# Fitting a nanobody to a Sphingobium LprI-like protein

A phenylalanine on one helix marked the binding site, gripped by both framework and CDR3 side chains of the starting nanobody. It belonged to the target, a lysozyme inhibitor LprI-like N-terminal domain-containing protein from Sphingobium. All structures and binding outcomes here were computed, and none was measured in an experiment.

Target sequence: MPVSAYAASCDAPRNGFDNVYCFAKVYMDLDRQLNENYVALMKLLNPAQKQVLRDGQRGWIAARDKQCYRSEGNSNAVNIDCALSTTRGRIQFLSDRLAECRGTGCNLSKLGRVGDS

Starting nanobody: QVQLVESGGGLVQAGGSLRLSCAASGITGRLVATGWYRQAPGKERELVAGIIDLLNGTYYADSVKGRFTISRDNAKNTVYLQMNSLKPEDTAVYYCAALIDSRGLEPYWGQGTQVTVSS

Predicted structure:
């Protein structure tokens, strides 16, 4: 059997494997963007502000987990569309905070927010 | 090289249970997703259950919810599929698959293990 017979496709997902593969590609890109925005923002912050952002990010992760996961016995089922949507929102939130820090100055009250802008 | 070795398949009567194992070795990148897929004769390979490692969450096909459970033993690099309340419709070759990110996101497949559920 040729190796390409089981190659994943995102142009025309045809099965559950393609859907998981496509989710993974998109999410890895979003996760990379999230980290890039976080690191860039951290570089502009003093130690107290860094702690505020760390706490906010941990709170966001907890909120995302509450929103996108459901406990089913010993399983922790995840809604992948929810994970994509919430991550996109957080990327934008961090991008907005980055623009503020580079512009008029970091707003400490917004910096620690768990929800999106 | 990444190797996935399935075991635990066999013949079982309807209503019975089986536990499949997928032992992984040679992983040199980031594990992104691990799962079980099955293919019955004349049918497309379908997702049965998965661990979405990126999210530390699980996913089940509707047809197996409540009957099958996926789990992982990180110390052994082994993923399990506990299959309870088996039905003849569960008869298939079961494949373990992993998505690993190293120099790009690459799928890896095991050779499969036969599960046959008799009525």
């Amino acid at each position: 059997m040729p190796v390409s017979a089981y190659a994943a496709s995102c142009d025309a997902p045809r099965n559950g494997f393609d859907n998981v593969y496509c989710f993974a590609k998109v999410y890895m890109d979003l996760d990379r963007q999230l980290n890039e925005n976080y690191v860039a923002l951290m570089k502009l912050l003093n130690p107290a502000q860094k702690q505020v952002l760390r706490d906010g990010q941990r709170g966001w992760i907890a909120a995302r987990d509450k929103q996108c996961y459901r406990s089913e016995g010993n399983s922790n089922a995840v809604n992948i569309d929810c994970a994509l949507s919430t991550t996109r929102g957080r990327i934008q939130f961090l991008s907005d905070r980055l623009a503020e820090c580079r512009g008029t100055g970091c707003n400490l009250s917004k910096l620690g927010r768990v929800g999106d802008s | 090289q990444v190797q996935l070795v399935e075991s635990g398949g066999g013949l079982v009567q309807a209503g019975g249970s089986l536990r499949l194992s997928c032992a992984a070795s040679g992983i040199t990148g980031r594990l992104v997703a691990t799962g079980w897929y099955r293919q019955a004769p004349g049918k497309e390979r379908e997702l049965v259950a998965g661990i979405i490692d990126l999210l530390n969450g699980t996913y089940y096909a509707d047809s197996v919810k409540g009957r099958f459970t996926i789990s992982r033993d990180n110390a052994k690099n082994t993923v399990y599929l506990q299959m309870n309340s088996l039905k003849p419709e569960d008869t298939a070759v079961y494949y373990c698959a992993a998505l690993i990110d190293s120099r790009g996101l690459e799928p890896y497949w095991g050779q499969g293990t036969q599960v046959t559920v008799s009525s």

Numbering runs sequentially along each chain, without an antibody scheme. The phenylalanine was target Phe17, met by binder Tyr37, Leu99, Pro107 and Trp109. CDR2 lay across target Phe23, Ala24, Tyr27 and Met28 and reached the target loop carrying Tyr69, Asn76 and Val78.

## 1. Leucine 54 to phenylalanine

Binder Leu54, in CDR2, rested against target Ala24, Tyr27 and Met28. Phenylalanine there was a predicted loss against the starting design. The ring reached target Phe23 but left Met28, apparently a poor exchange.

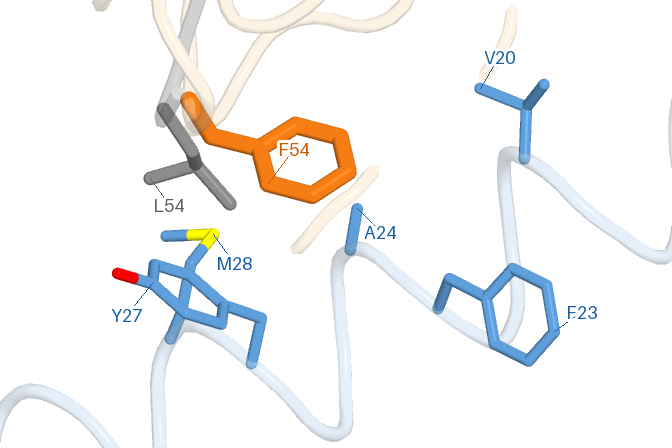
Leucine 54 (gray) to phenylalanine (orange), with target Phe23, Ala24, Tyr27 and Met28 in blue. In every panel, a dashed line is a polar contact in that particular model; a bond that most other predictions lack is treated as absent in the text.

## 2. Glycine 57 to tryptophan

Binder Gly57, also in CDR2, only grazed target Tyr69, Asn76 and Val78. The tryptophan candidate outperformed the start in silico and became the running best.

Trp57 hydrogen-bonded to target Asp65 and packed against it, Cys68, Tyr69, Val78 and Ala83. Binder Thr58 gained hydrogen bonds to target Tyr69 and Asn76, although binder Leu54 and Leu55 gave up some contacts. An indole offers a broad nonpolar face and an NH donor, which probably suited this hydrophobic patch with its acidic edge.

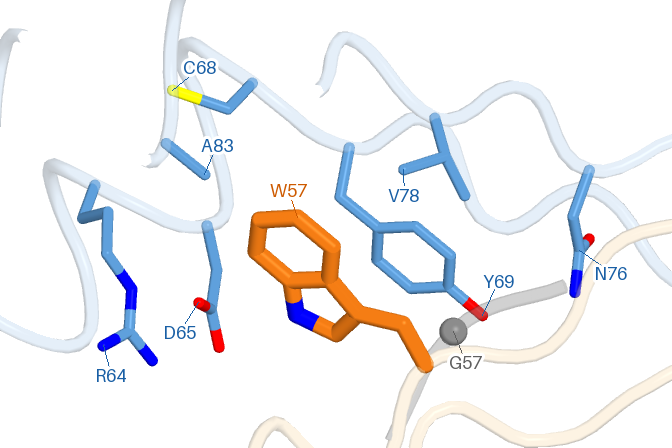
Glycine 57 to tryptophan, with target Asp65, Cys68, Tyr69, Val78 and Ala83.

## 3. Leucine 55 to alanine

In the new running best, CDR2 Leu55 lay against target Phe23 and Tyr27. Trimming it to alanine brought a large predicted loss. Alanine scarcely reached Tyr27, the pose shifted, and binder Trp57 lost its packing against target Asp65 and Cys68. Leucine may therefore have helped seat the whole loop.

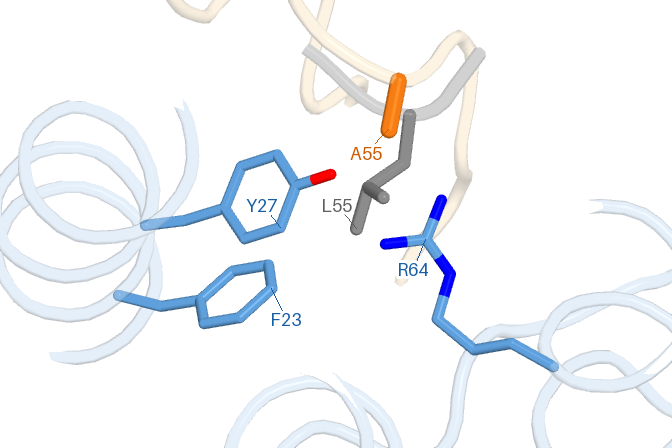
Leucine 55 to alanine, beside target Phe23, Tyr27 and Arg64.

## 4. Isoleucine 52 to valine

CDR2 Ile52 touched target Phe23. With valine, one carbon smaller, the candidate was expected to be a much weaker binder. Valine still met Phe23, while binder Gly66 lost a backbone hydrogen bond to target Asn74. Looser filling was plausible, but the contacts hardly explained so large an effect.

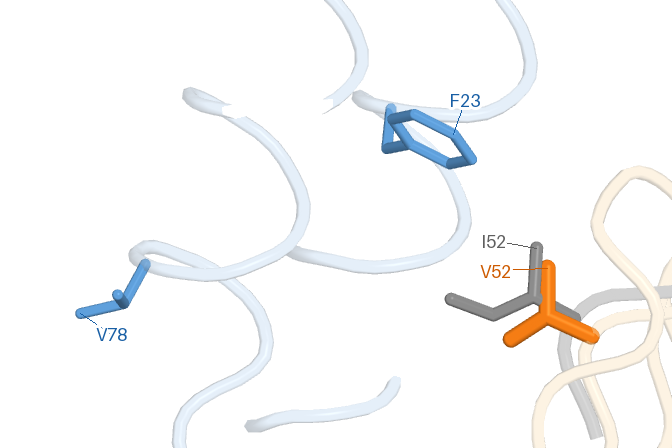
Isoleucine 52 to valine, with target Phe23 and Val78.

## 5. Leucine 105 to phenylalanine

In the running best, CDR3 Leu105 contacted target Tyr21, Ala24, Lys25 and Met28, and its backbone hydrogen-bonded to Tyr21. Phenylalanine was predicted to be deleterious. The hydrogen bond survived, but only Lys25 remained as a packing partner, suggesting that a flat ring followed this helical surface less well.

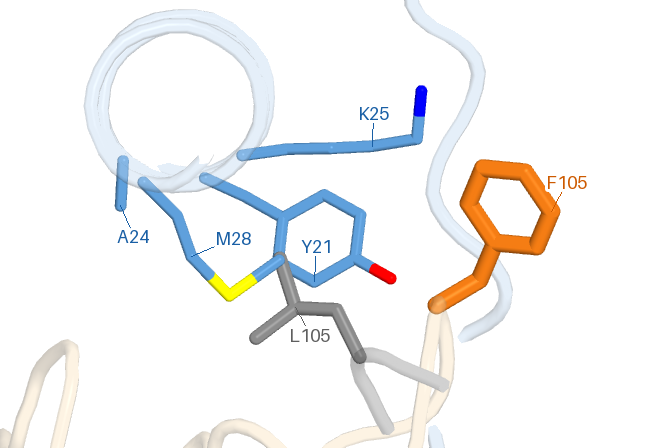
Leucine 105 to phenylalanine, with target Tyr21, Ala24, Lys25 and Met28.

## 6. Arginine 30 to tyrosine

Binder Arg30, in CDR1, formed a salt bridge with target Asp31. The tyrosine candidate underperformed in silico. Tyr30 found no lasting contact with the target, so the cost probably came from removing a charge pair with nothing in return.

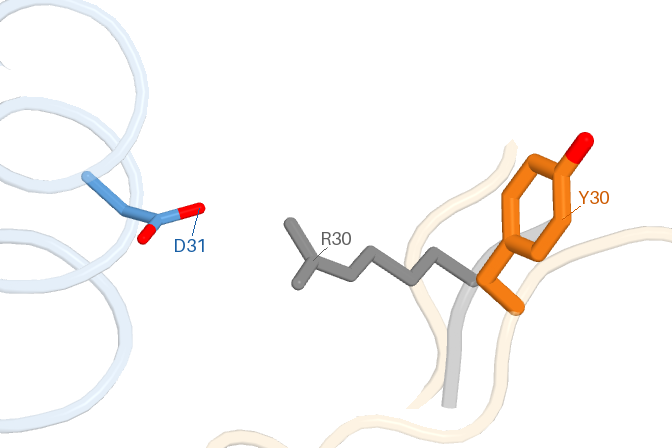
Arginine 30 to tyrosine, with target Asp31.

## 7. Proline 107 to methionine

CDR3 Pro107 sat against target Phe17. Exchanging it for methionine gave a predicted loss. Methionine kept that contact, but binder Leu99 came away from target Phe17 and Val20. Proline restricts the backbone and may have held CDR3 in a shape that presented Leu99.

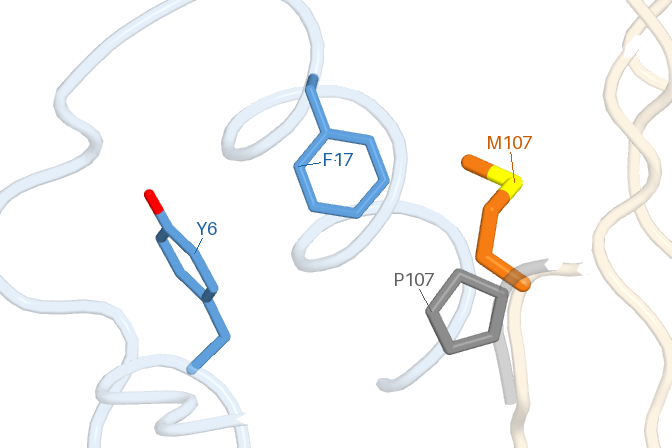
Proline 107 to methionine, near target Tyr6 and Phe17.

## 8. Leucine 55 to isoleucine

This edit moved the side-chain branch of binder Leu55, the partner of target Phe23 and Tyr27. It was predicted to be strongly deleterious. Isoleucine retained only Tyr27, and framework Gly66, Phe68 and Thr69 of the binder lost hydrogen bonds to target Asn74. Because the two residues are isomers, shape seemed to matter beyond hydrophobicity alone.

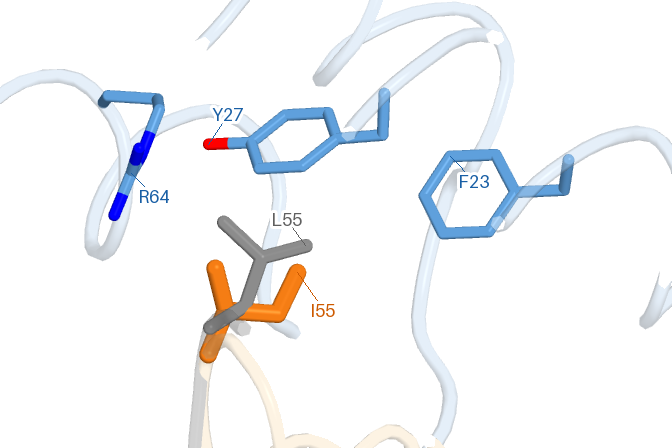
Leucine 55 to isoleucine, with target Phe23, Tyr27 and Arg64.

## 9. Tryptophan 57 to methionine

Methionine replaced binder Trp57, which hydrogen-bonded to target Asp65 and covered Cys68, Tyr69, Val78 and Ala83. The predicted loss was large. The complex could not be placed reliably, leaving no contacts to interpret, though a flexible chain presumably made a poor substitute for the rigid indole.

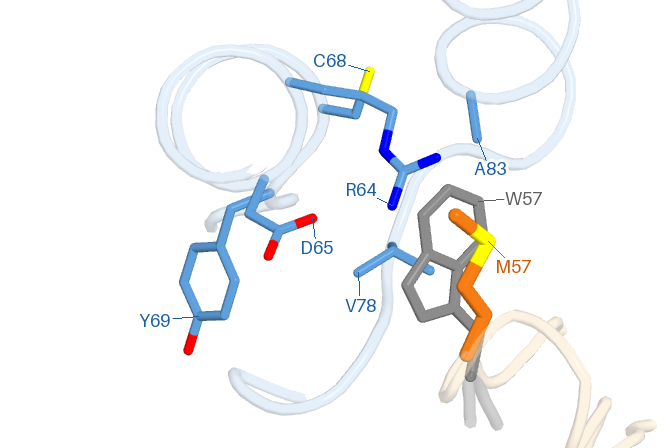
Tryptophan 57 to methionine, with target Asp65, Cys68, Tyr69 and Val78.

## 10. Tryptophan 57 to alanine

The same binder tryptophan, spanning the patch between target Asp65 and Val78, was cut back to alanine. This candidate underperformed the running best by a wide margin in silico.

Ala57 touched target Tyr69 and Val78 but lost Asp65, Cys68 and Ala83. Binder Leu55 recovered some starting contacts, while the salt bridge from binder Arg30 to target Asp31 disappeared. The indole thus appeared to influence how the rest of the nanobody sat.

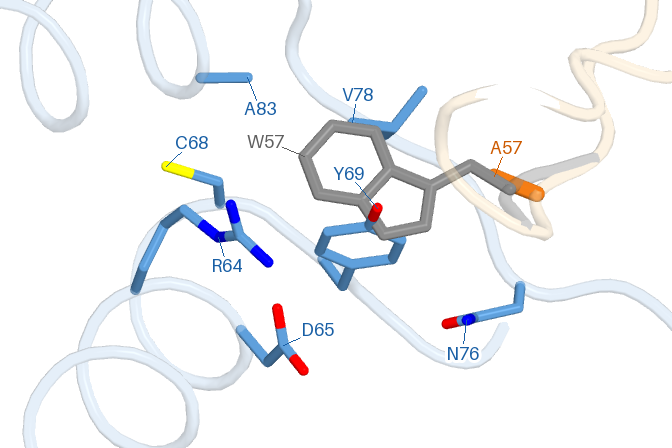
Tryptophan 57 to alanine, with target Asp65, Tyr69, Val78 and Ala83.

## 11. Leucine 55 to tryptophan

Binder Leu55, against target Phe23 and Tyr27, was next enlarged to tryptophan. The result was expected to be a far weaker binder. Trp55 held Tyr27 but not Phe23, and hydrogen bonds from binder Trp57 to target Asp65 and from binder Gly66 to target Asn74 were lost. Smaller, rebranched and larger residues had all forfeited Phe23, pointing to a close steric fit for leucine.

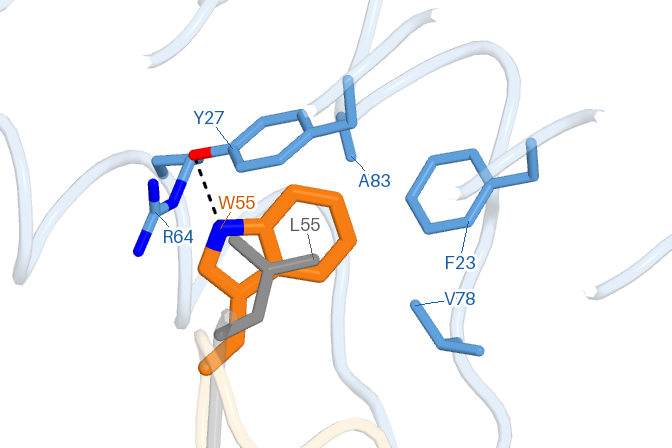
Leucine 55 to tryptophan, among target Phe23, Tyr27, Arg64 and Val78.

## 12. Tyrosine 108 to leucine

CDR3 Tyr108 made no persistent contact with the target. Leucine in its place was predicted to be deleterious. It made none either, but binder Leu99 lost target Phe17, so the tyrosine may have supported CDR3 from within the nanobody.

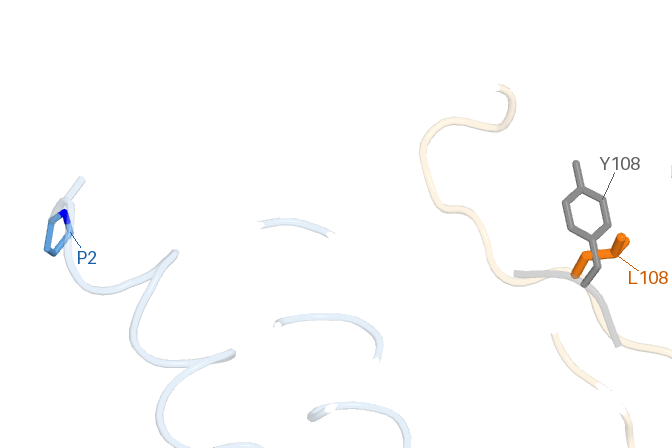
Tyrosine 108 to leucine, with target Pro2.

## 13. Leucine 105 to tryptophan

Tryptophan replaced binder Leu105, which lay across target Tyr21, Ala24, Lys25 and Met28. A predicted loss followed. Trp105 packed only against Lys25 and lacked the backbone hydrogen bond to Tyr21. Binder Val32 also left target Met28, and binder Leu99 left target Phe17 and Val20. Like phenylalanine, the ring was probably too bulky to settle where leucine had.

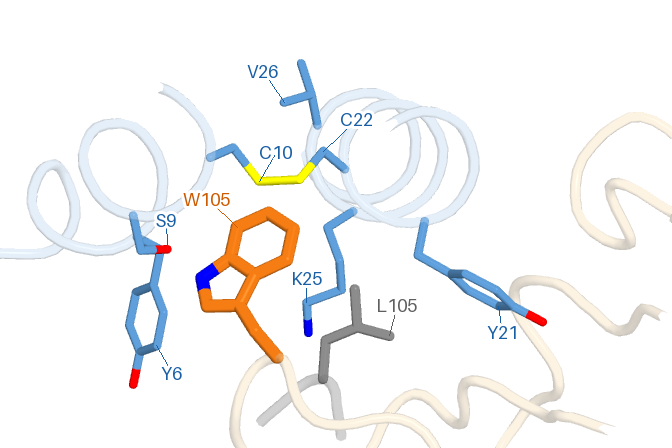
Leucine 105 to tryptophan, with the old binder laid onto the new pose and target Tyr21, Cys22, Lys25 and Val26 drawn.

## 14. Tryptophan 57 to tyrosine

Tyrosine, another aromatic hydrogen-bond donor, replaced binder Trp57 on target Asp65, Cys68, Tyr69, Val78 and Ala83. The edit was predicted to be highly deleterious. No trustworthy pose emerged to explain it. Taken with methionine and alanine, it suggested that this patch favored the particular size and donor geometry of indole.

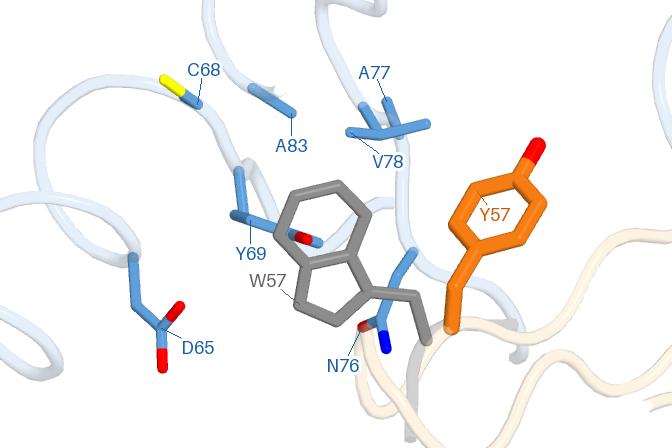
Tryptophan 57 to tyrosine, with target Asp65, Cys68, Tyr69 and Val78.

## 15. Isoleucine 52 to tryptophan

Binder Ile52, whose packing partner was target Phe23, was enlarged to tryptophan. This was a predicted gain, and the candidate, still carrying Trp57, became the running best.

Trp52 spread over target Val20, Phe23 and Ala24. Binder Leu54 also reached target Asp31, and binder Leu55 and Trp57 both met target Arg64. Together with the valine result, this implied room beside the helix that a larger hydrophobic side chain filled better.

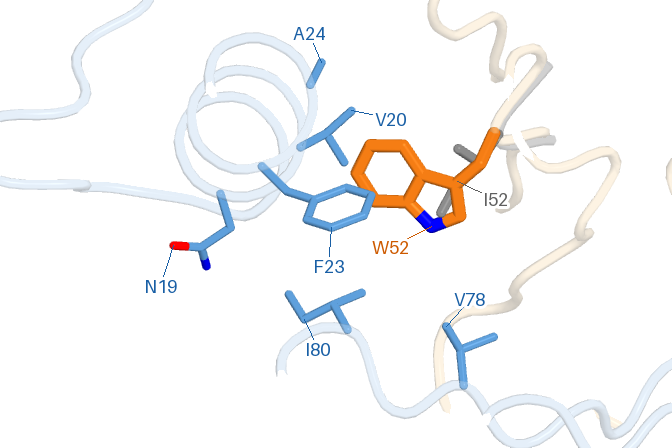
Isoleucine 52 to tryptophan, with target Val20, Phe23 and Ala24.

## 16. Tyrosine 59 to phenylalanine and aspartate 101 to glutamate

CDR2 Tyr59, touching target Val20, became phenylalanine, while CDR3 Asp101, touching target Met28, became glutamate. The pair was predicted to be beneficial, and both edits were kept.

Each new residue retained its partner, and binder Leu105 regained a backbone hydrogen bond to target Tyr21. Removing a hydroxyl beside valine may have helped, as may the longer reach of glutamate, but neither edit was tested alone.

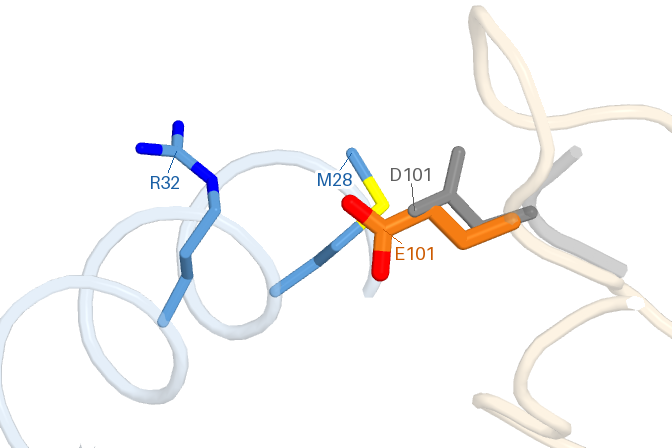
Aspartate 101 to glutamate, with target Met28 and Arg32.

## The final design and what the target favored

Candidate 16 was the overall best, combining Trp52, Trp57, Phe59 and Glu101. It was expected to be a much stronger binder than the start, and its interface was modelled with confidence.

Final nanobody: QVQLVESGGGLVQAGGSLRLSCAASGITGRLVATGWYRQAPGKERELVAGIWDLLNWTFYADSVKGRFTISRDNAKNTVYLQMNSLKPEDTAVYYCAALIESRGLEPYWGQGTQVTVSS

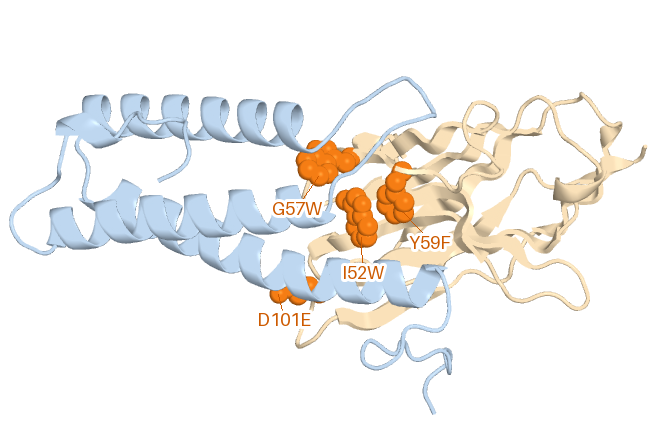
The final complex, with the target pale blue, the binder pale orange and side chains that differ from the start as orange spheres.

The predictions favored an interface carried largely by CDR2. Binder position 57 called for tryptophan, covering the patch around target Tyr69 and hydrogen-bonding to Asp65. Position 52 did best with tryptophan over target Val20, Phe23 and Ala24. Phe59 and Glu101 in the binder were supported only as a pair.

Along the helical face, the predictions preferred leucine at binder positions 54, 55 and 105. Every aromatic tried there fared worse, and position 55 tolerated neither alanine nor isoleucine. They also favored keeping binder Arg30 opposite target Asp31, and keeping binder Pro107 and Tyr108, which seemed to hold Leu99 against target Phe17. The edits most to be avoided were shrinking binder position 52 and replacing Leu55 or Trp57, even with close chemical relatives.